The target is the sensory transduction regulator from Pseudonocardiaceae.

Target sequence, possibly a single domain: MRQLKRTARQQAECVAVSFGEVREFFTRTRCTSLERVLFAVTDGAGNTAVISVVWVGLASSGDARRFQTLMNRHGSGDIHPLGSHLLELGDIHFTGLRYGSDRDGGTVTVAEAETATGQVDHDTLEALAEVAAHLPRV

Starting nanobody binder, numbered sequentially along the chain: DVQLVESGGGLVQPGGSLRLSCAASESISSFKYIAWYRQGPGEQRELVAVIINPTLMIYADSVKGRFTISRDNAKNMVYLLMSNLRPEDTAVYYCNRSYDLPWGQGTQVTVSS

The predicted pose of the binder on its target:
């Protein structure tokens, strides 16, 4: 069993938890829902990755398409992950280098993965982010 | 250009077991991961299980403890052992090495009393 811990947050205002161009997008385009999950995966040998998943609901598939395009650009801003302290991990900074997304109708899913403890290689983190974007919603 | 072919589906009673197979046309040793997905009637295709390396497997909460993913690099095969099957596990099951790559035909699993 590789998943260590999981936490989820009820819906939050999209503007309040976003920054950069992503925040600007939400000031002009209403999100209908936002849900965030943070969980950790470990090999049991001191190597732990933390994964942040966000589901964003938009009013239309057109809005969702524009939002996904924005999120896929480097440096456009982001939605703040849930704090890693909720899983009793240290202060983890998500760099955006290991990123995955999916779009279904008016919903966009974005996922990021980062090393929490020990060493987790780049290809593994990329795989985690890509796969996490397609996890069933809780 | 790797082809993945699913097999092993069928009709099974609740509580039963099945083993699905994913046969690759080329070596799977270089794949970053291989995953099983499923799609029920009128539903979206959803991730079921992933194997990234021999020590890192991820499962959807709905199947955790009941399904086991494994891989056999020598045979270029990935398996999904499904135990304690429930009617809600009824779906077409697919394997893929990326959500954005072409999907195979899948293999139908039907759990019915």

All structures and binding outcomes described here are computed predictions, not measurements.

The first step changes the binder's Ile58 to Gly and Tyr99 to Asp. Ile58, in CDR2, only grazes target Leu128, while Tyr99, in CDR3, rests against target His134. The predicted effect on affinity is severely detrimental, and the starting design remains the running best. The variant has no reliable pose. Both substitutions remove nonpolar surface, and Asp may also be repelled by target Glu130, but their effects cannot be separated.

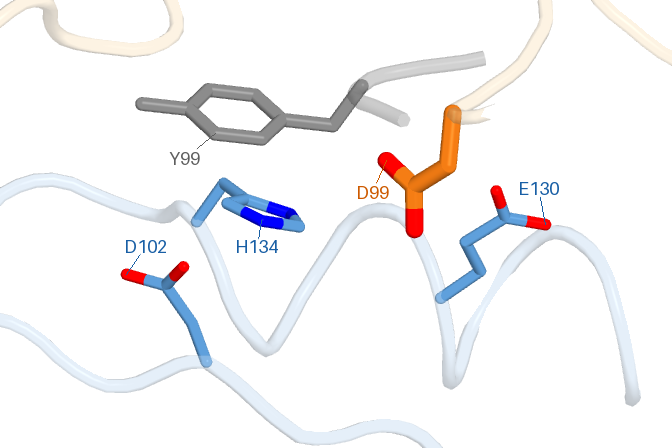
Tyr99 to Asp, overlaid on the earlier pose near target Asp102, Glu130 and His134, with the old side chain in gray, the new one in orange and target residues in blue. Here and below, any dashes link polar atoms that lie close in one sampled model; only those that persist from model to model count as bonds in the text.

The next step changes only Tyr99 to Val, replacing the ring beside target His134. The model leaves the strength of the interface about the same, and Tyr is retained. Val still meets His134, and it both packs against target Glu130 and forms a backbone hydrogen bond with it. A small hydrophobic residue can apparently stand in for the ring.

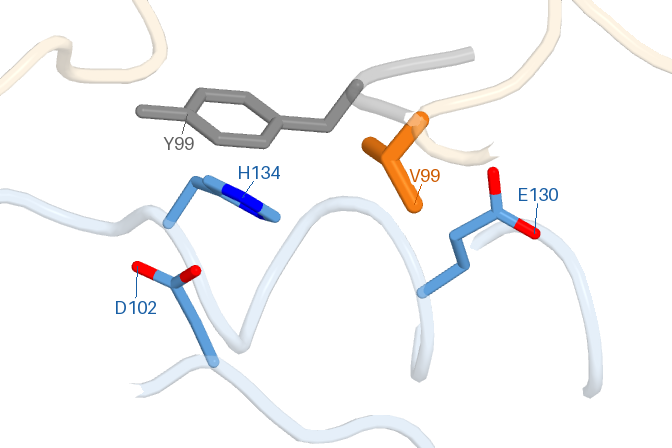
Tyr99 to Val, with target Asp102, Glu130 and His134.

Two CDR2 substitutions follow, Ile52 to Thr and Thr55 to Tyr. Ile52 lies against Thr124, Ala127 and Leu128 of a target helix, whereas Thr55 has no persistent contact. The predicted interaction benefits, and this variant becomes the running best. Thr52 keeps only the Leu128 contact, and Tyr55 merely brushes target Thr42 and Asp43. However, binder Leu56 now packs against Thr42 and Asp43, and framework Tyr37 reaches target His134. The gain may come from a reseating of the loop, although neither substitution can be credited individually.

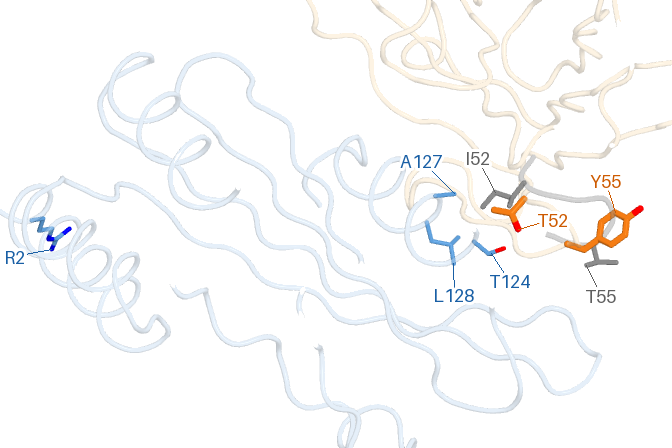
Ile52 to Thr and Thr55 to Tyr, with target Arg2, Thr124, Ala127 and Leu128.

On this background, Tyr99 to Phe removes the hydroxyl from the ring that touches target His134. Predicted binding is essentially unchanged relative to the running best, so the substitution is not kept. Phe packs against His134 as Tyr does, which suggests that the hydroxyl contributes little.

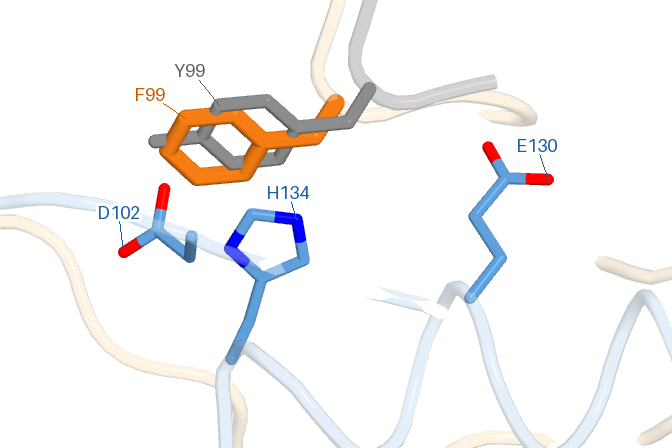
Tyr99 to Phe, with target Asp102, Glu130 and His134.

The following step combines Tyr55 to Arg, at the fringe of target Thr42 and Asp43, with Tyr99 to Asp, against target His134. The likely result is a large loss of predicted affinity, and both are discarded. Arg55 remains peripheral, but Asp99 makes no lasting contact. Binder Tyr37 also leaves His134, and binder Leu47 loses its backbone hydrogen bond to that residue. Because these losses cluster around His134 and Asp99 appears in both heavily weakened variants, it is the more probable cause, although it is not tested alone.

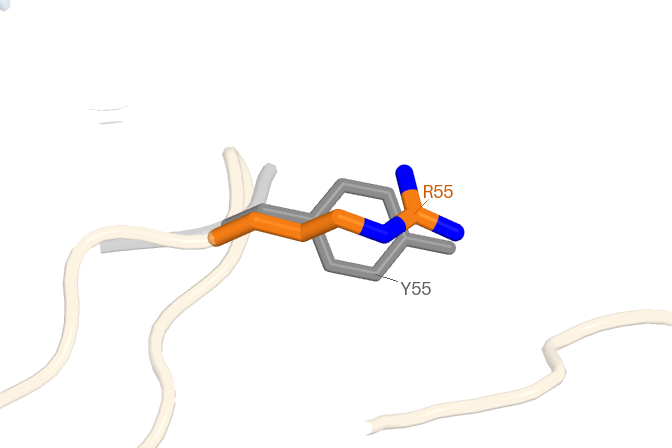
Tyr55 to Arg, with no target residue close enough to be drawn.

Next, Leu56 to Phe alters a CDR2 side chain that contacts target Val41, Thr42, Asp43, Val120 and Leu128. The computed outcome for engagement of the target is an improvement, and Phe56 joins the running best. The ring keeps these partners and extends to target Asn47, Thr48 and Thr124, while binder Ile58 gains contact with target Ile51. A larger nonpolar side chain probably fills the space between the target's strands and helix more completely.

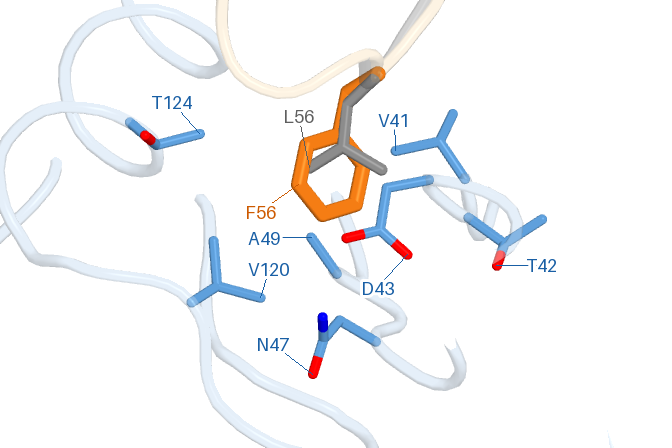
Leu56 to Phe, with target Val41, Thr42, Asp43, Asn47, Ala49, Val120 and Thr124.

In CDR1, Lys32 to Arg replaces a residue lying against target Asp123. No appreciable effect on affinity is expected, and Lys stays. Arg instead packs on target Ala127 and forms a salt bridge with target Glu130, while binder Tyr33 loses its packing against that glutamate. On this acidic stretch of helix, one favorable arrangement seems to be traded for another.

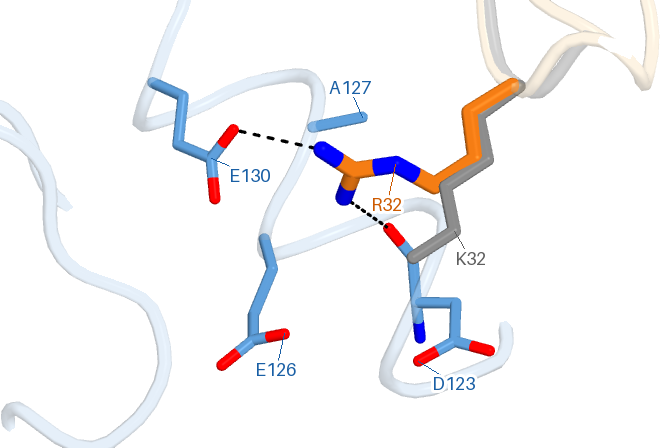
Lys32 to Arg, with target Asp123, Glu126, Ala127 and Glu130.

The next step pairs Phe56 to Tyr with Ile58 to Pro. Phe56 occupies the site around target Val41, Val120 and Leu128, and Ile58 by now rests on target Phe39, Ile51, Leu128 and Leu135. In the model the interface is greatly weakened, and the pair is rejected. No dependable pose emerges. Tyr may push a hydroxyl into nonpolar surroundings, and Pro may distort the backbone while giving up hydrophobic packing; either could be responsible.

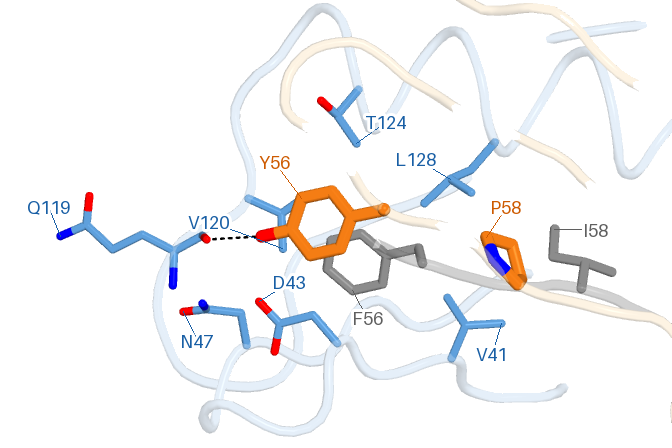
Phe56 to Tyr and Ile58 to Pro, with target Val41, Asp43, Asn47, Gln119, Val120, Thr124 and Leu128.

Phe56 to Trp is then combined with Tyr59 to Val, changing the same ring along with a CDR2 residue that just reaches target Leu135. The predicted interaction is largely unaffected, and the running best stands. Trp retains the contacts of Phe and adds target Ala49, while Val59 has no stable partner. The site appears to have room for a larger ring, though the paired substitution could mask a gain or a cost.

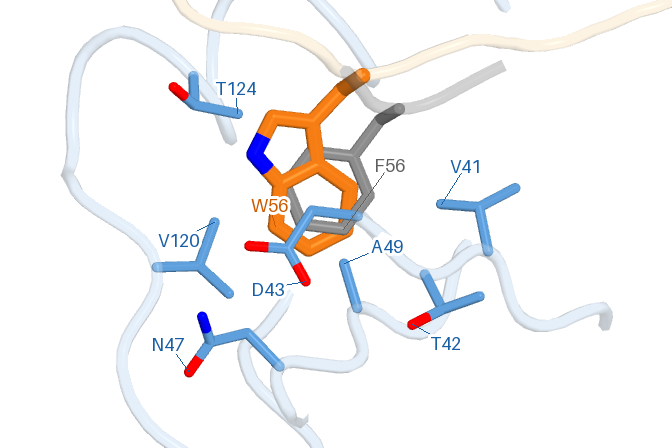
Phe56 to Trp, with target Val41, Thr42, Asp43, Asn47, Ala49, Val120 and Thr124.

Tyr33 to Arg replaces a CDR1 residue that packs against target Ala127, Glu130 and Val131 and hydrogen bonds to Glu130. Binding is predicted to weaken relative to the running best, and Tyr is kept. Arg still touches Ala127 and Val131 and forms a salt bridge with Glu130, but no longer packs against it. The charge pair apparently does not compensate for losing a rigid ring laid along the helix.

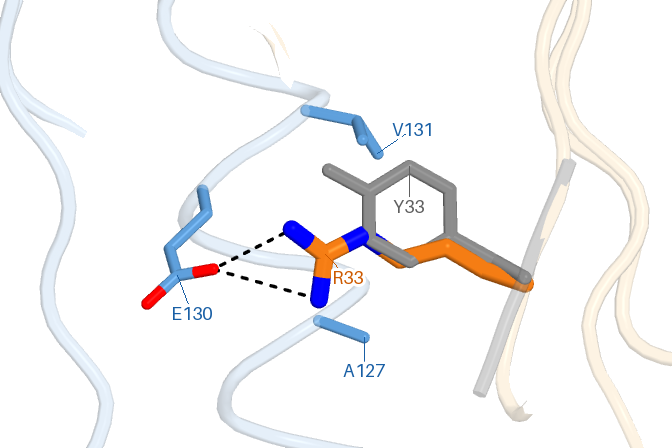
Tyr33 to Arg, with target Ala127, Glu130 and Val131.

The neighboring substitution, Lys32 to Trp, changes the residue beside target Asp123. The prediction points to a large loss in affinity, and the variant is dropped. It cannot be placed on the target with confidence. Since Arg is tolerated here, the position probably favors a flexible, positively charged side chain over a bulky neutral one.

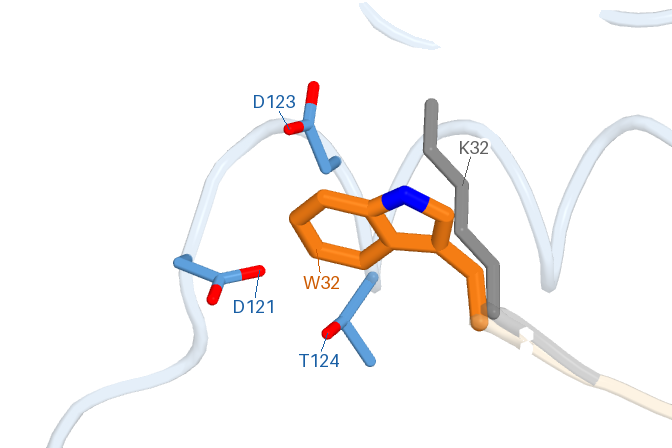
Lys32 to Trp, overlaid on the earlier pose near target Asp121, Asp123 and Thr124.

Tyr55 to Gly next removes a side chain that only skims target Thr42 and Asp43. Modelled engagement of the target improves, and Gly55 is carried into the running best. Gly is just as marginal a contact, but binder Pro54 now packs against target Thr124. The backbone freedom of glycine may let the CDR2 turn settle closer to the helix, which would also imply that the Tyr ring is not needed for the earlier gain.

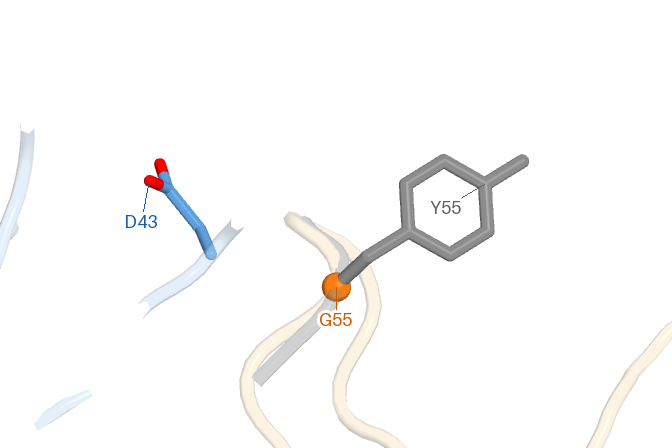
Tyr55 to Gly, with target Asp43.

In CDR3, Ser98 to Asp alters a residue in slight contact with target Glu130. The expected effect on affinity is negligible, and Ser is retained. Asp makes no consistent contact, and binder Tyr33 loses both its hydrogen bond and its packing with Glu130. The contacts do not explain why these losses carry no evident cost.

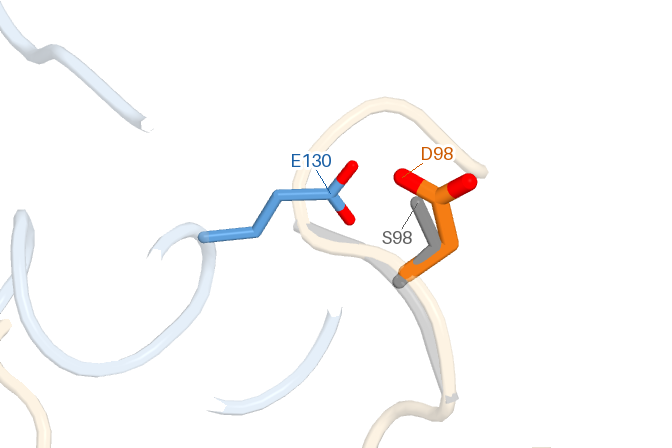
Ser98 to Asp, with target Glu130.

Pro54 to Gly then changes the CDR2 residue that rests on target Thr124. According to the model, this weakens the interface, so Pro remains. Gly54 loses Thr124 and only brushes target Asp43. Proline probably supplies both a packing surface and rigidity, and consecutive glycines may leave the turn too mobile.

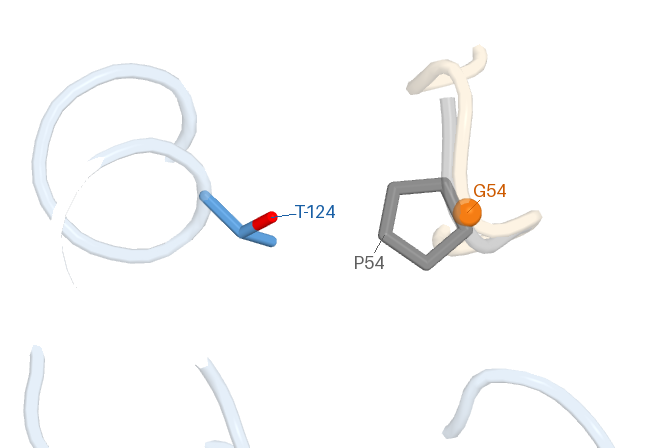
Pro54 to Gly, with target Thr124.

Tyr33 to Ile replaces the ring that spans target Ala127, Glu130 and Val131. The predicted interaction suffers, and the substitution is set aside. Ile reaches only Val131 and cannot hydrogen bond to Glu130 through its side chain. Farther away, binder Tyr37 loses target His134, and binder Gln44 loses target Asp102 and Asp104. Taken with the Arg variant, this suggests that the position needs broad packing together with a polar tip.

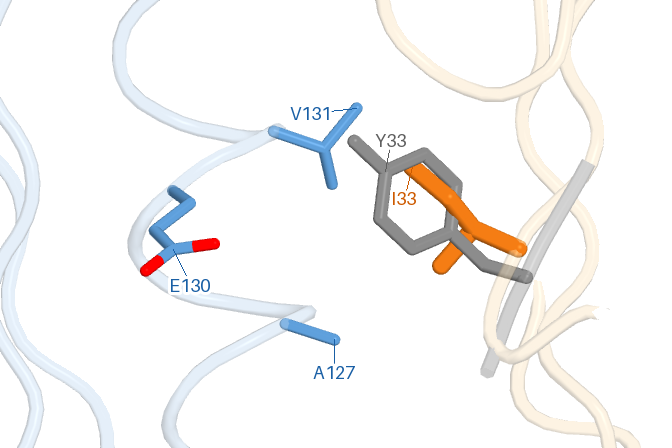
Tyr33 to Ile, with target Ala127, Glu130 and Val131.

Tyr99 to Ser places a small polar residue where the ring meets target His134. Computed binding falls below that of the running best, which keeps Tyr. Ser touches His134 and hydrogen bonds to it, but binder Tyr33 loses its hold on target Glu130, and binder Gln44 its hydrogen bond to target Asp102. Because Val and Phe are tolerated on earlier backgrounds, nonpolar bulk appears to matter more here than a hydrogen bond.

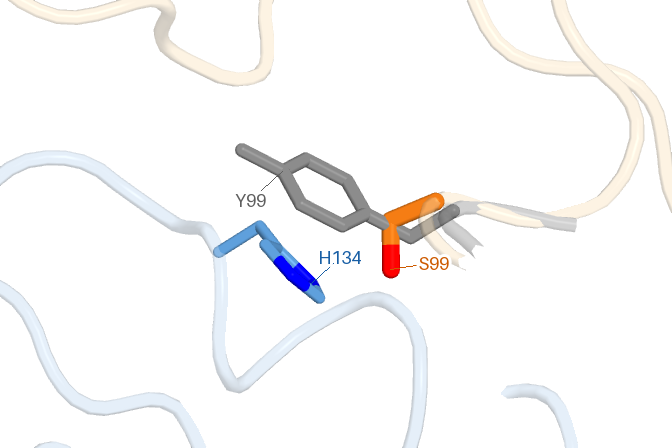
Tyr99 to Ser, with target His134.

Phe56 to His changes the ring lodged among target Val41, Val120, Leu128 and their neighbors. A large loss in affinity is predicted, and Phe is retained. The variant yields no trustworthy pose. Histidine is smaller and more polar than Phe, and burying its ring nitrogens in a site that also accepts Leu and Trp is probably costly.

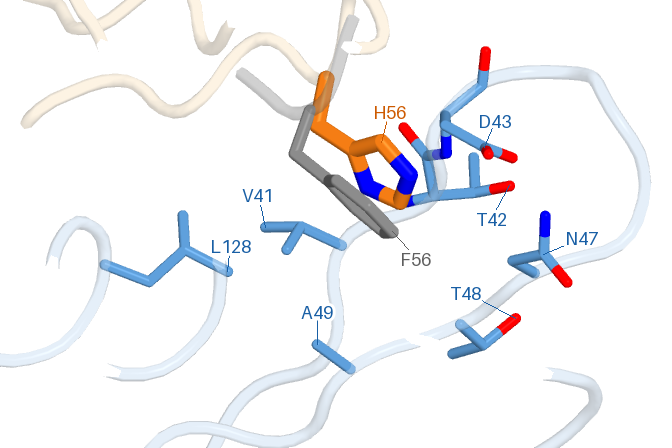
Phe56 to His, overlaid on the earlier pose near target Val41, Thr42, Asp43, Asn47, Thr48, Ala49 and Leu128.

The best design overall therefore carries Ile52 to Thr, Thr55 to Gly (by way of Tyr) and Leu56 to Phe, all in CDR2. It is predicted to bind far better than the starting nanobody, with a confidently modelled interface.

Final sequence: DVQLVESGGGLVQPGGSLRLSCAASESISSFKYIAWYRQGPGEQRELVAVITNPGFMIYADSVKGRFTISRDNAKNMVYLLMSNLRPEDTAVYYCNRSYDLPWGQGTQVTVSS

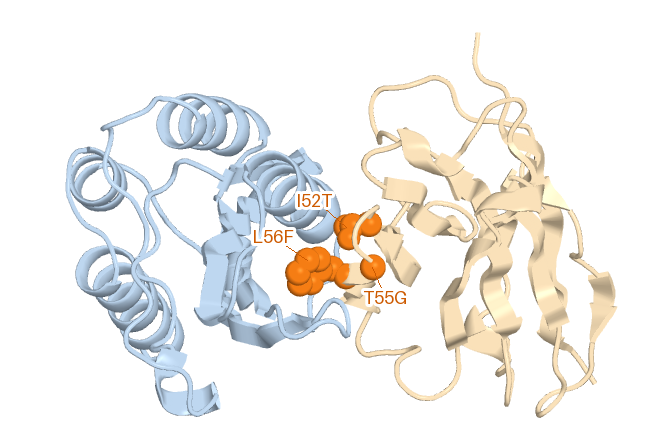
The final complex, with the target in pale blue, the binder in pale orange and the side chains that differ from the start as orange spheres.

For this target, the predictions favor a binder that covers the hydrophobic surface between the strands and the helix around Leu128. Binder position 56 is best served by a large nonpolar ring, Phe or possibly Trp, against target Val41, Val120 and Leu128. Beside it, binder Ile58 covers target Phe39, Ile51 and Leu135, and the loop does best with Thr52, a rigid Pro54 and a flexible Gly55. Along the helix, the preferred binder residues are Lys or Arg at 32 facing the acidic side chains, Tyr at 33 to span target Ala127, Glu130 and Val131, and Tyr, Phe or Val at 99 against target His134. The binder's framework completes the interface, with Tyr37 and Leu47 at target His134, Gln44 at target Asp102 and Asp104, and Glu46 and Ala60 at target Pro136, although none of these positions is varied.

The predictions disfavor His at binder position 56, Trp at 32, Arg or Ile at 33, Gly at 54 and Ser at 99. Asp at 99, Tyr at 56 and Gly or Pro at 58 are also suspect, but only on the evidence of paired substitutions. A new salt bridge or hydrogen bond is not, in these models, a dependable replacement for close packing.